Mutating a minibinder against a DUF2591 domain protein

A phenylalanine on a target strand, within reach of both a strand and a helix of the binder, was the most distinctive residue of this site. The target was a DUF2591 domain-containing protein from Candidatus Accumulibacter vicinus, and the binder was a 93-residue minibinder. All structures and outcomes described here came from computation, and none was measured in an experiment.

Target sequence: MKIKDLSGEALNYAVCVAEGNGGKLSTEGFVYYLHEGSEFLIFPDYLSWADGGPIIERECITITAYGEASDSPKNPDYWEACIHARDETIVMTGSSPLEAAMKCYVAYKIGDEVEIPEELR

Starting binder: GERPSIVVPRPGASPSAYEAAAEYVEDNPPEAAKRVLVEMFGPTEEEVEENPEELERRLEELEEEVSKEGDEQSKGLLKLIRALREAVRRRRQ

Folding the sequences together gives this model.
């Protein structure tokens, strides 16, 4: 599946994979992982600031709001995120800052496509 | 601060893990309780959102059944059920 087409739990799954945690789906279709030896399943939500914000900071992801008027960021039409790698700039867009940023992160770590479980397509 | 991830006891977790989960549910926003409920006890997210009265009744029944056991294994689970029941009650308000 192309990164640009990811949203919701499919995108959350892709970020979980990009983080090196792998990813399993619960019966209800939520992404989780389990560290070896742990008694707890971890259900991340990378489309939240709590889980996605640290990634944005760590990876130095640039986020820009775009609106009908370029000087009116209070109600933007879409969001853009980019990562400036030495050899290229990776750019993604989304309906929220977190969506754009997480797409950008997945593209940076994995590439243009990622395998998404059929349940999340 | 905010809690980045929701933590759910795995199947077969120890009584102390259930106690820790109960404390987590008590200390965190309602979304944590919802995830634990859905993943451990089987209601869908829609059932949690749309029929909290029935969910609370089911949890009351489960609490009653587990309280009859009285052993060390059931104490942690009972604490978790009570925390979840309280969280459901709070969501209704």
């Amino acid at each position: 599946m192309k990164i640009k087409d990811l949203s919701g739990e499919a995108l959350n799954y892709a970020v979980c994979v990009a983080e090196g945690n792998g990813g399993k789906l619960s019966t209800e279709g939520f992404v989780y992982y389990l560290h070896e030896g742990s008694e707890f399943l971890i259900f991340p939500d990378y489309l939240s600031w709590a889980d996605g914000g640290p990634i944005i900071e760590r990876e130095c992801i640039t986020i820009t709001a775009y609106g009908e008027a370029s000087d009116s960021p209070k109600n933007p039409d879409y969001w853009e995120a980019c990562i400036h790698a030495r050899d290229e700039t990776i750019v993604m867009t989304g309906s929220s800052p977190l969506e754009a940023a997480m797409k950008c992160y997945v593209a940076y770590k994995i590439g243009d496509e990622v395998e998404i479980p059929e349940e999340l397509r | 601060g905010e809690r980045p991830s929701i933590v759910v006891p795995r199947p077969g977790a120890s009584p102390s893990a259930y106690e820790a989960a109960a404390e987590y549910v008590e200390d965190n926003p309602p979304e944590a309780a919802k995830r634990v409920l859905v993943e451990m006890f089987g209601p869908t997210e829609e059932e949690v959102e749309e029929n909290p009265e029935e969910l609370e009744r089911r949890l009351e029944e489960l609490e009653e059944e587990v309280s009859k056991e009285g052993d060390e294994q059931s104490k942690g689970l009972l604490k978790l059920i009570r925390a979840l029941r309280e969280a459901v009650r709070r969501r209704r308000q």

That phenylalanine was F43. The binder's strand paired with the target's, with backbone hydrogen bonds from binder I6 to target F43 and from binder V8 to target L41. The following binder loop met target S38 and E39, while the binder's second helix lay against target S26, E28, F30 and F43. Both chains had a glutamate at position 39. All mutations were in the binder, and each step was compared with the working design, the best one up to that point.

Step 1. R10->L was predicted to diminish binding. The loop arginine had hydrogen-bonded to the backbone of target S38, paired backbone to backbone with target E39, and rested against target E39 and L41. The leucine variant could not be placed reliably. Losing a long, positively charged side chain beside an acidic target residue may have been the cost.

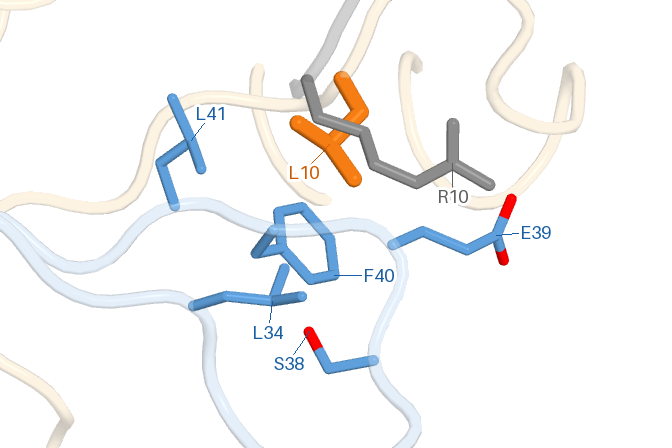
R10->L near target S38, E39 and L41, with the old side chain in gray, the new one in orange and target residues in blue. Here and below, any dashes link polar atoms that lie close in one sampled model; a bond that most other predictions lack is treated as absent in the text.

Step 2. R35->F + E39->T came out behind in the prediction. On the second helix, binder R35 had lain against target F30 and F43, and binder E39 had touched F43 and hydrogen-bonded to target S26. No dependable pose emerged. Threonine was perhaps too short to reach S26, though the new phenylalanine could equally have been responsible.

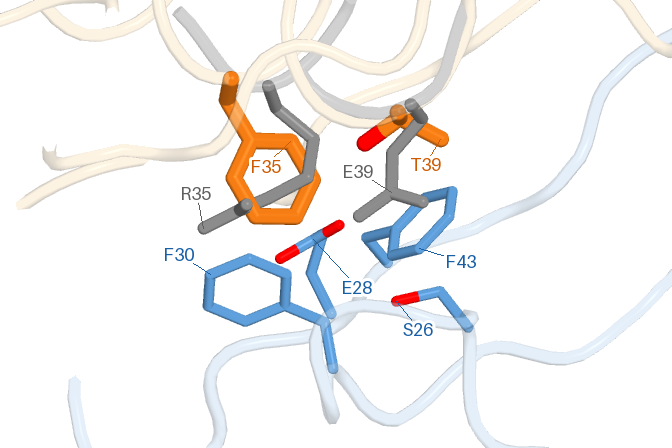
R35->F + E39->T beside target S26, F30 and F43.

Step 3. With S14->E + E39->D, predicted affinity fell sharply, and the binder's position became uncertain. Binder S14, in the loop, had hydrogen-bonded to target E39 through both backbone and side chain, so a glutamate there probably set like charges together. Aspartate at binder 39 kept the charge but shortened the reach toward target S26. The two effects could not be separated.

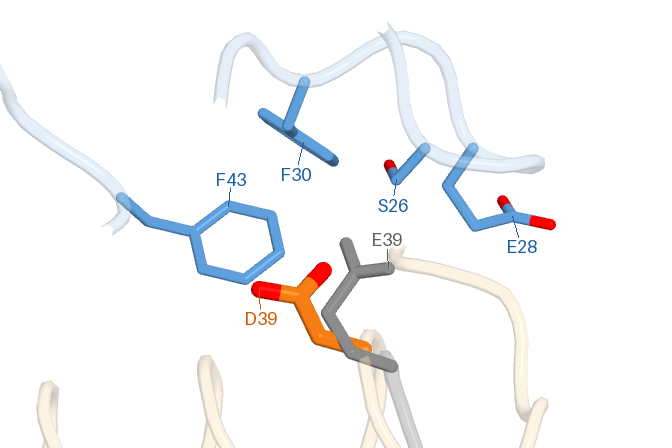
E39->D near target S26 and F43, with the variant laid onto the earlier pose.

Step 4. I6->F + R10->S + N28->S + V38->M gave a far poorer predicted binder, with no trustworthy placement. Binder I6 had paired with target F43, R10 had engaged target S38, E39 and L41, and V38 had touched target E28. Binder N28 had made no lasting contact. Losing the arginine plausibly hurt, as in step 1, but any of the four could have contributed.

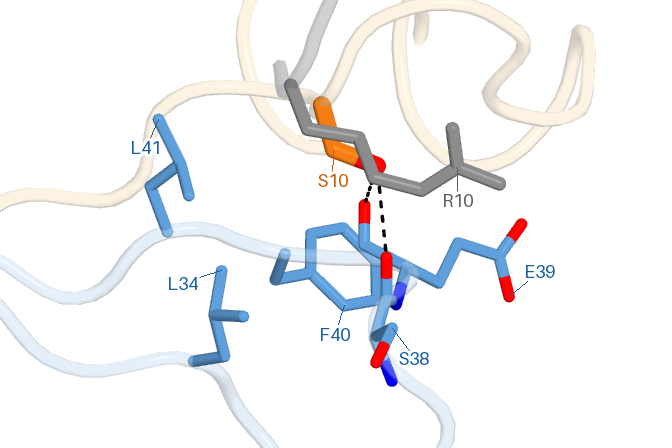
R10->S beside target S38, E39 and L41.

Step 5. V7->N was expected to reduce affinity. This valine on the binder's strand had nestled against target F40 and I42, and the asparagine variant had no well-defined pose. Valine is nonpolar and favors strands, so a polar amide probably suited both the hydrophobic patch and the strand pairing less well.

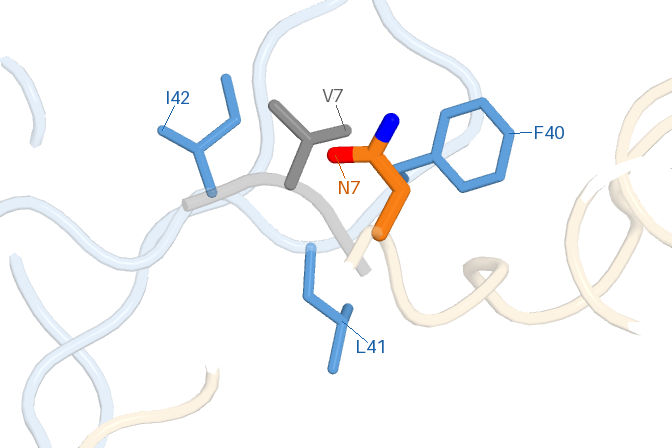
V7->N against target F40 and I42.

Step 6. P4->H + I6->E + V7->F + V8->W came out far behind in the prediction. Binder P4 had touched target A50, while I6, V7 and V8 had run along target F40 through F43, supplying the strand's backbone hydrogen bonds. The model found no convincing arrangement for the variant. A new charge and two large rings may have been more than the closely paired strands could accommodate.

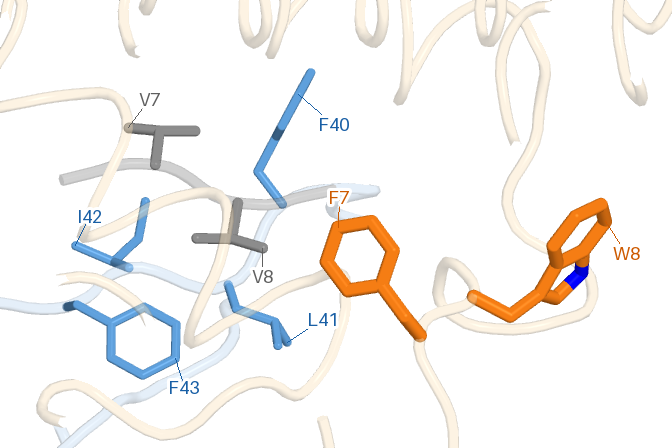
V7->F + V8->W along target F40, L41, I42 and F43, with the variant laid onto the earlier pose.

Step 7. P4->G + E39->Q + E45->L + L78->A was predicted to boost binding, and became the working design. Binder Q39 kept the hydrogen bond to target S26 and the contact with F43, and also reached F30. G4 only brushed the target around S48, A50 and D51. L45, on the third helix, lacked the glutamate's steady contact with target F30, and position 78 had none before or after.

Elsewhere, binder I6 gained contact with target F43, while V7 lost target I42 and R35 lost F30 and F43. These mixed changes did not explain the gain or single out a mutation.

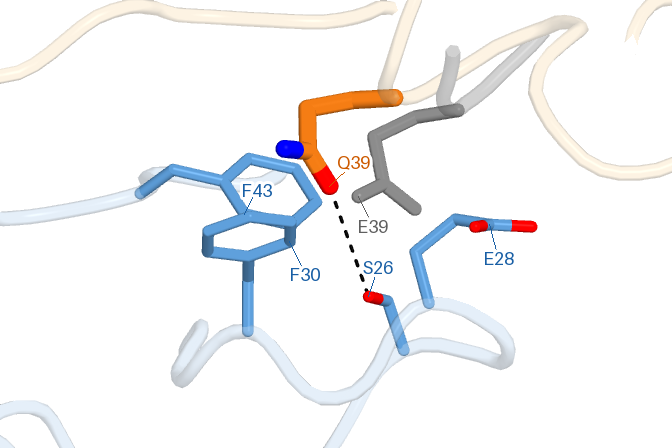
E39->Q beside target S26, F30 and F43.

Step 8. Predicted affinity fell steeply with P9->A + S14->E. Binder P9, at the end of the strand, had rested on target F40, and S14 had hydrogen-bonded to target E39. No reliable complex was obtained. As in step 3, repulsion between glutamates was a plausible cause, but the loss of the proline ring may also have mattered.

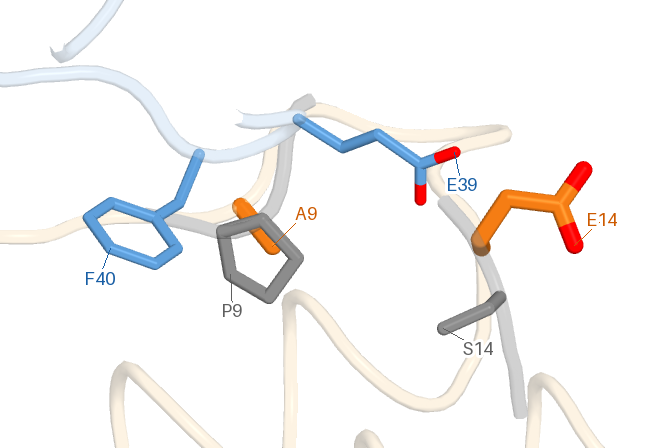
P9->A + S14->E near target E39 and F40.

Step 9. R10->L, now on the updated working design, again gave a poorer predicted binder. Leucine kept the backbone hydrogen bond to target E39 and the contacts with target E39 and L41, and added L34 and F40. Binder V7 regained target I42 and R35 regained F30, while I6 lost F43 and Q39 lost F30. The extra nonpolar contact did not pay off, which suggested that arginine's charge or polar tip was worth more here.

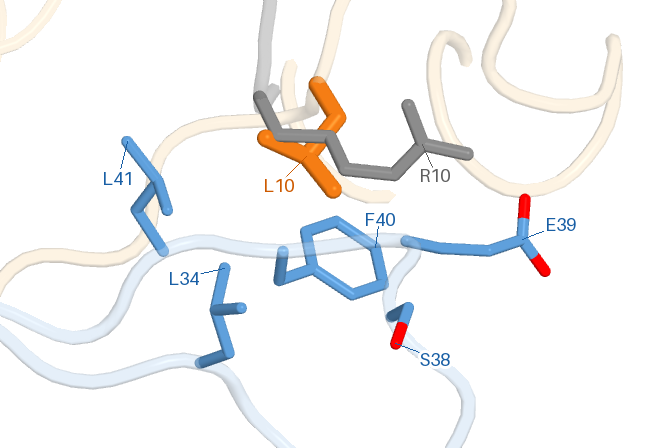
R10->L among target L34, E39, F40 and L41.

Step 10. P9->W was expected to reduce affinity greatly. Proline had sat against target F40, whereas the tryptophan variant could not be positioned with any certainty. Together with step 8, this hinted that proline's compact ring and its restraint on the backbone both suited the end of the strand.

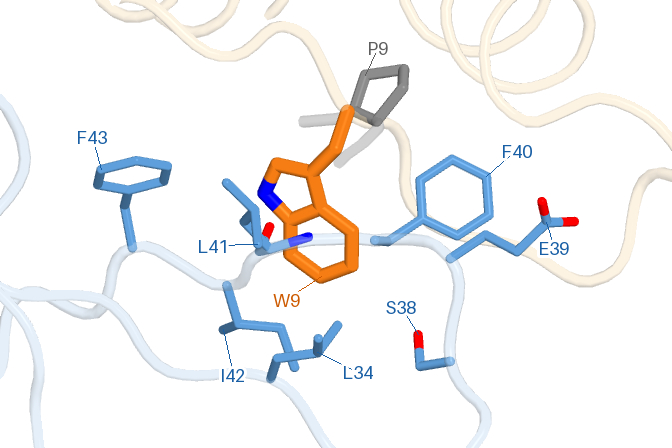
P9->W near target F40, with the variant laid onto the earlier pose.

Step 11. G4->Y + P11->L came out well behind in the prediction and yielded no credible pose. Binder G4 had only grazed the target, and P11 had made no stable contact, so the old contacts explained little. Tyrosine may have crowded target A50 and D51, or removing the proline may have loosened the loop that carried binder R10 and S14.

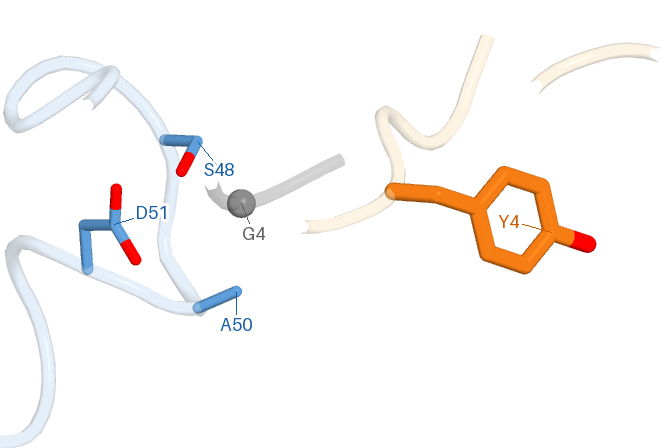
G4->Y near target S48, A50 and D51, with the variant laid onto the earlier pose.

Step 12. A17->R was predicted to diminish binding severely. The alanine, on the binder's first helix, had been tucked against target E39 and F40, and the arginine variant had no secure placement. Although arginine could in principle pair with that glutamate, there was probably too little room for it.

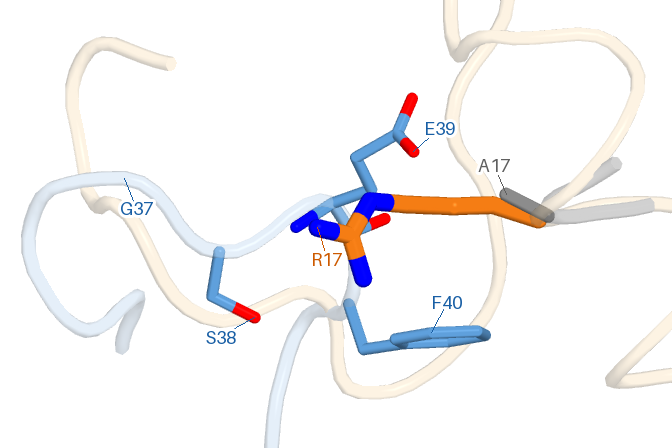
A17->R beside target E39 and F40, with the variant laid onto the earlier pose.

Step 13. A13->S produced a much poorer predicted binder. This loop alanine had made only glancing contact with target E39, yet the serine variant's binding mode was unresolved. The contacts did not account for so large an effect from one added hydroxyl.

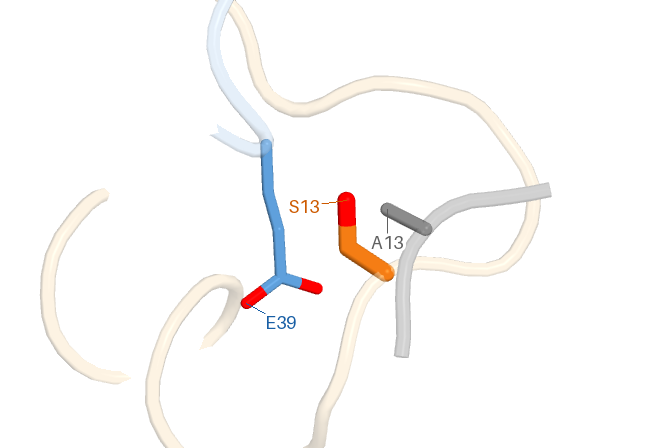
A13->S near target E39.

Step 14. Predicted affinity rose with E2->S + Q39->K, and both were carried forward. Binder S2 lightly touched target S48, where the glutamate had made no regular contact. K39 stayed against target F30 and F43 but lost the hydrogen bond to S26. Binder V8 gained contact with target L41, and I6 lost its side-chain contact with F43. Removing a negative charge near target D45 and D51 might have helped, but neither mutation was tested alone.

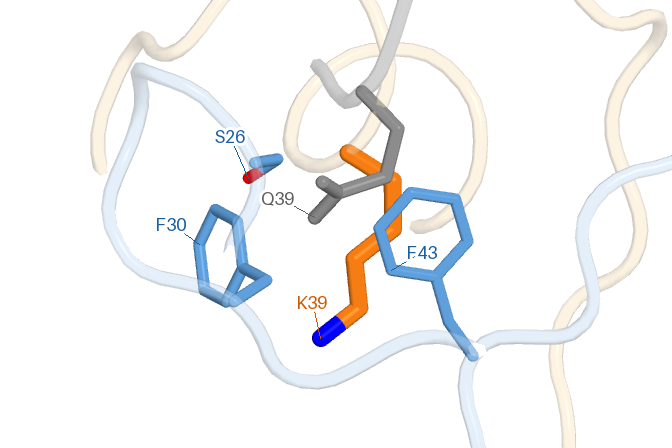
Q39->K beside target S26, F30 and F43.

Step 15. A17->N was expected to reduce affinity markedly. The alanine had fitted against target E39 and F40, and its replacement left the pose in doubt. Asparagine is much smaller than the arginine of step 12, so the two results suggested a tight spot with little tolerance for added bulk or polarity.

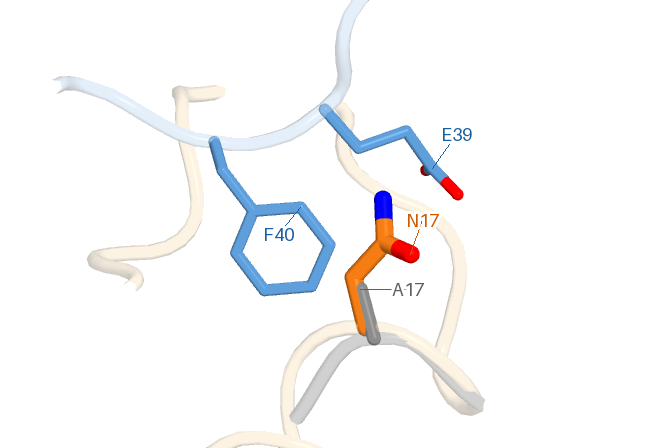
A17->N beside target E39 and F40, with the variant laid onto the earlier pose.

Step 16. R10->S + G42->K fell far behind in the prediction, without a dependable complex. Binder R10 had touched target L34, E39 and L41 and hydrogen-bonded to the backbones of target S38 and E39. Binder G42, in a loop, had just skimmed target E28. Serine could not match arginine's reach, consistent with the earlier losses at position 10, though replacing a flexible glycine may have added to the cost.

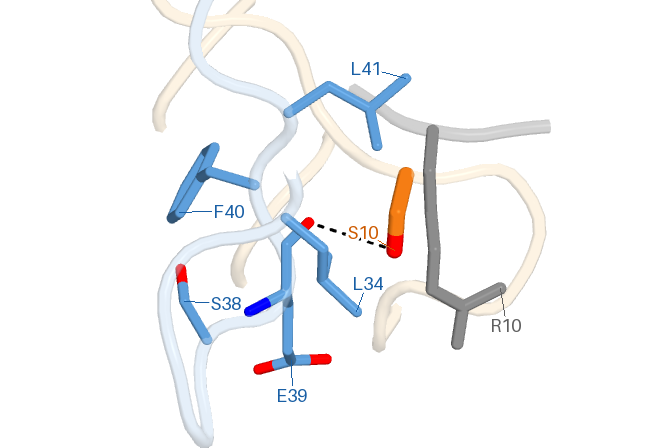
R10->S among target L34, S38, E39 and L41.

Step 17. S2->H left predicted affinity essentially unchanged, and the working design kept its serine. A faint contact with target S48 gave way to an equally faint one with target A50. This position near the binder's N-terminus appeared to contribute little direct contact.

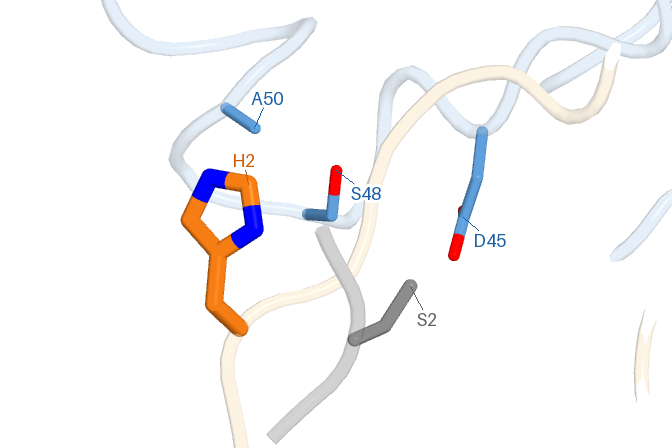
S2->H near target S48 and A50.

Step 18. K39->E was predicted to boost binding, and entered the working design. Back as glutamate, binder 39 recovered the hydrogen bond to target S26 and kept F43, while giving up F30. Binder V7 gained contact with target I42, R35 gained F30, and V38 moved from F30 to E28, while V8 lost its side-chain contact with L41. A carboxylate can accept a hydrogen bond from serine and lysine cannot, which may explain the gain. It also suggested that the advance in step 14 owed more to E2->S than to the lysine.

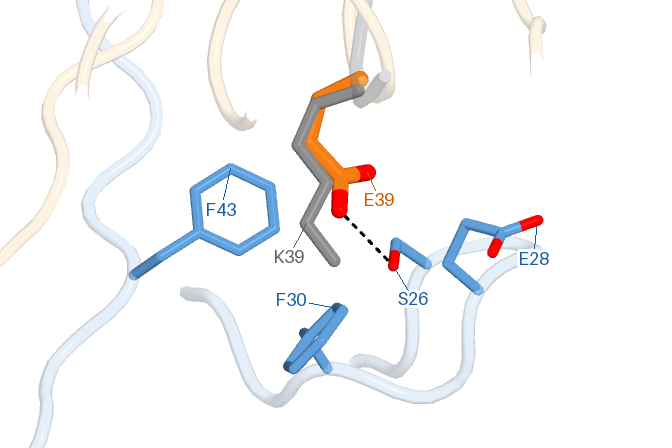
K39->E beside target S26, F30 and F43, with the earlier binder laid onto the new pose.

The design from step 18 was the best overall, a far better predicted binder than the start, with a confidently modelled interface. It differed from the start by E2->S + P4->G + E45->L + L78->A. In this model, binder L45 lay against target F30, and binder S5 hydrogen-bonded to target D51.

Final binder: GSRGSIVVPRPGASPSAYEAAAEYVEDNPPEAAKRVLVEMFGPTLEEVEENPEELERRLEELEEEVSKEGDEQSKGLAKLIRALREAVRRRRQ

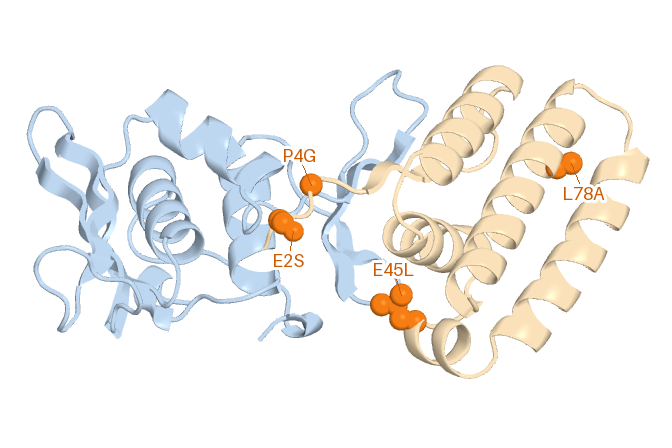
The whole final complex, with the target in pale blue, the binder in pale orange and side chains that differ from the start as orange spheres.

For this target, the predictions favored a binder strand paired through positions 6 and 8 with target F43 and L41, with a compact nonpolar valine at 7 and proline at 9 against target F40. Around target E39, they favored arginine at binder 10, a hydrogen-bonding serine at 14, and alanines at 13 and 17. At binder 39, they favored a side chain able to reach target S26 and accept a hydrogen bond, with glutamate preferred over lysine. Small residues at 2 and 4, leucine at 45 and alanine at 78 were favored only in combinations, and histidine served about as well at 2.

The predictions argued against asparagine at binder 7, tryptophan at 9, leucine at 10, serine at 13, and larger polar residues at 17. Glutamate at 14, shorter side chains at 39 and added aromatic bulk at 4, 6, 7 and 8 also looked unfavorable, although these were only tried alongside other mutations.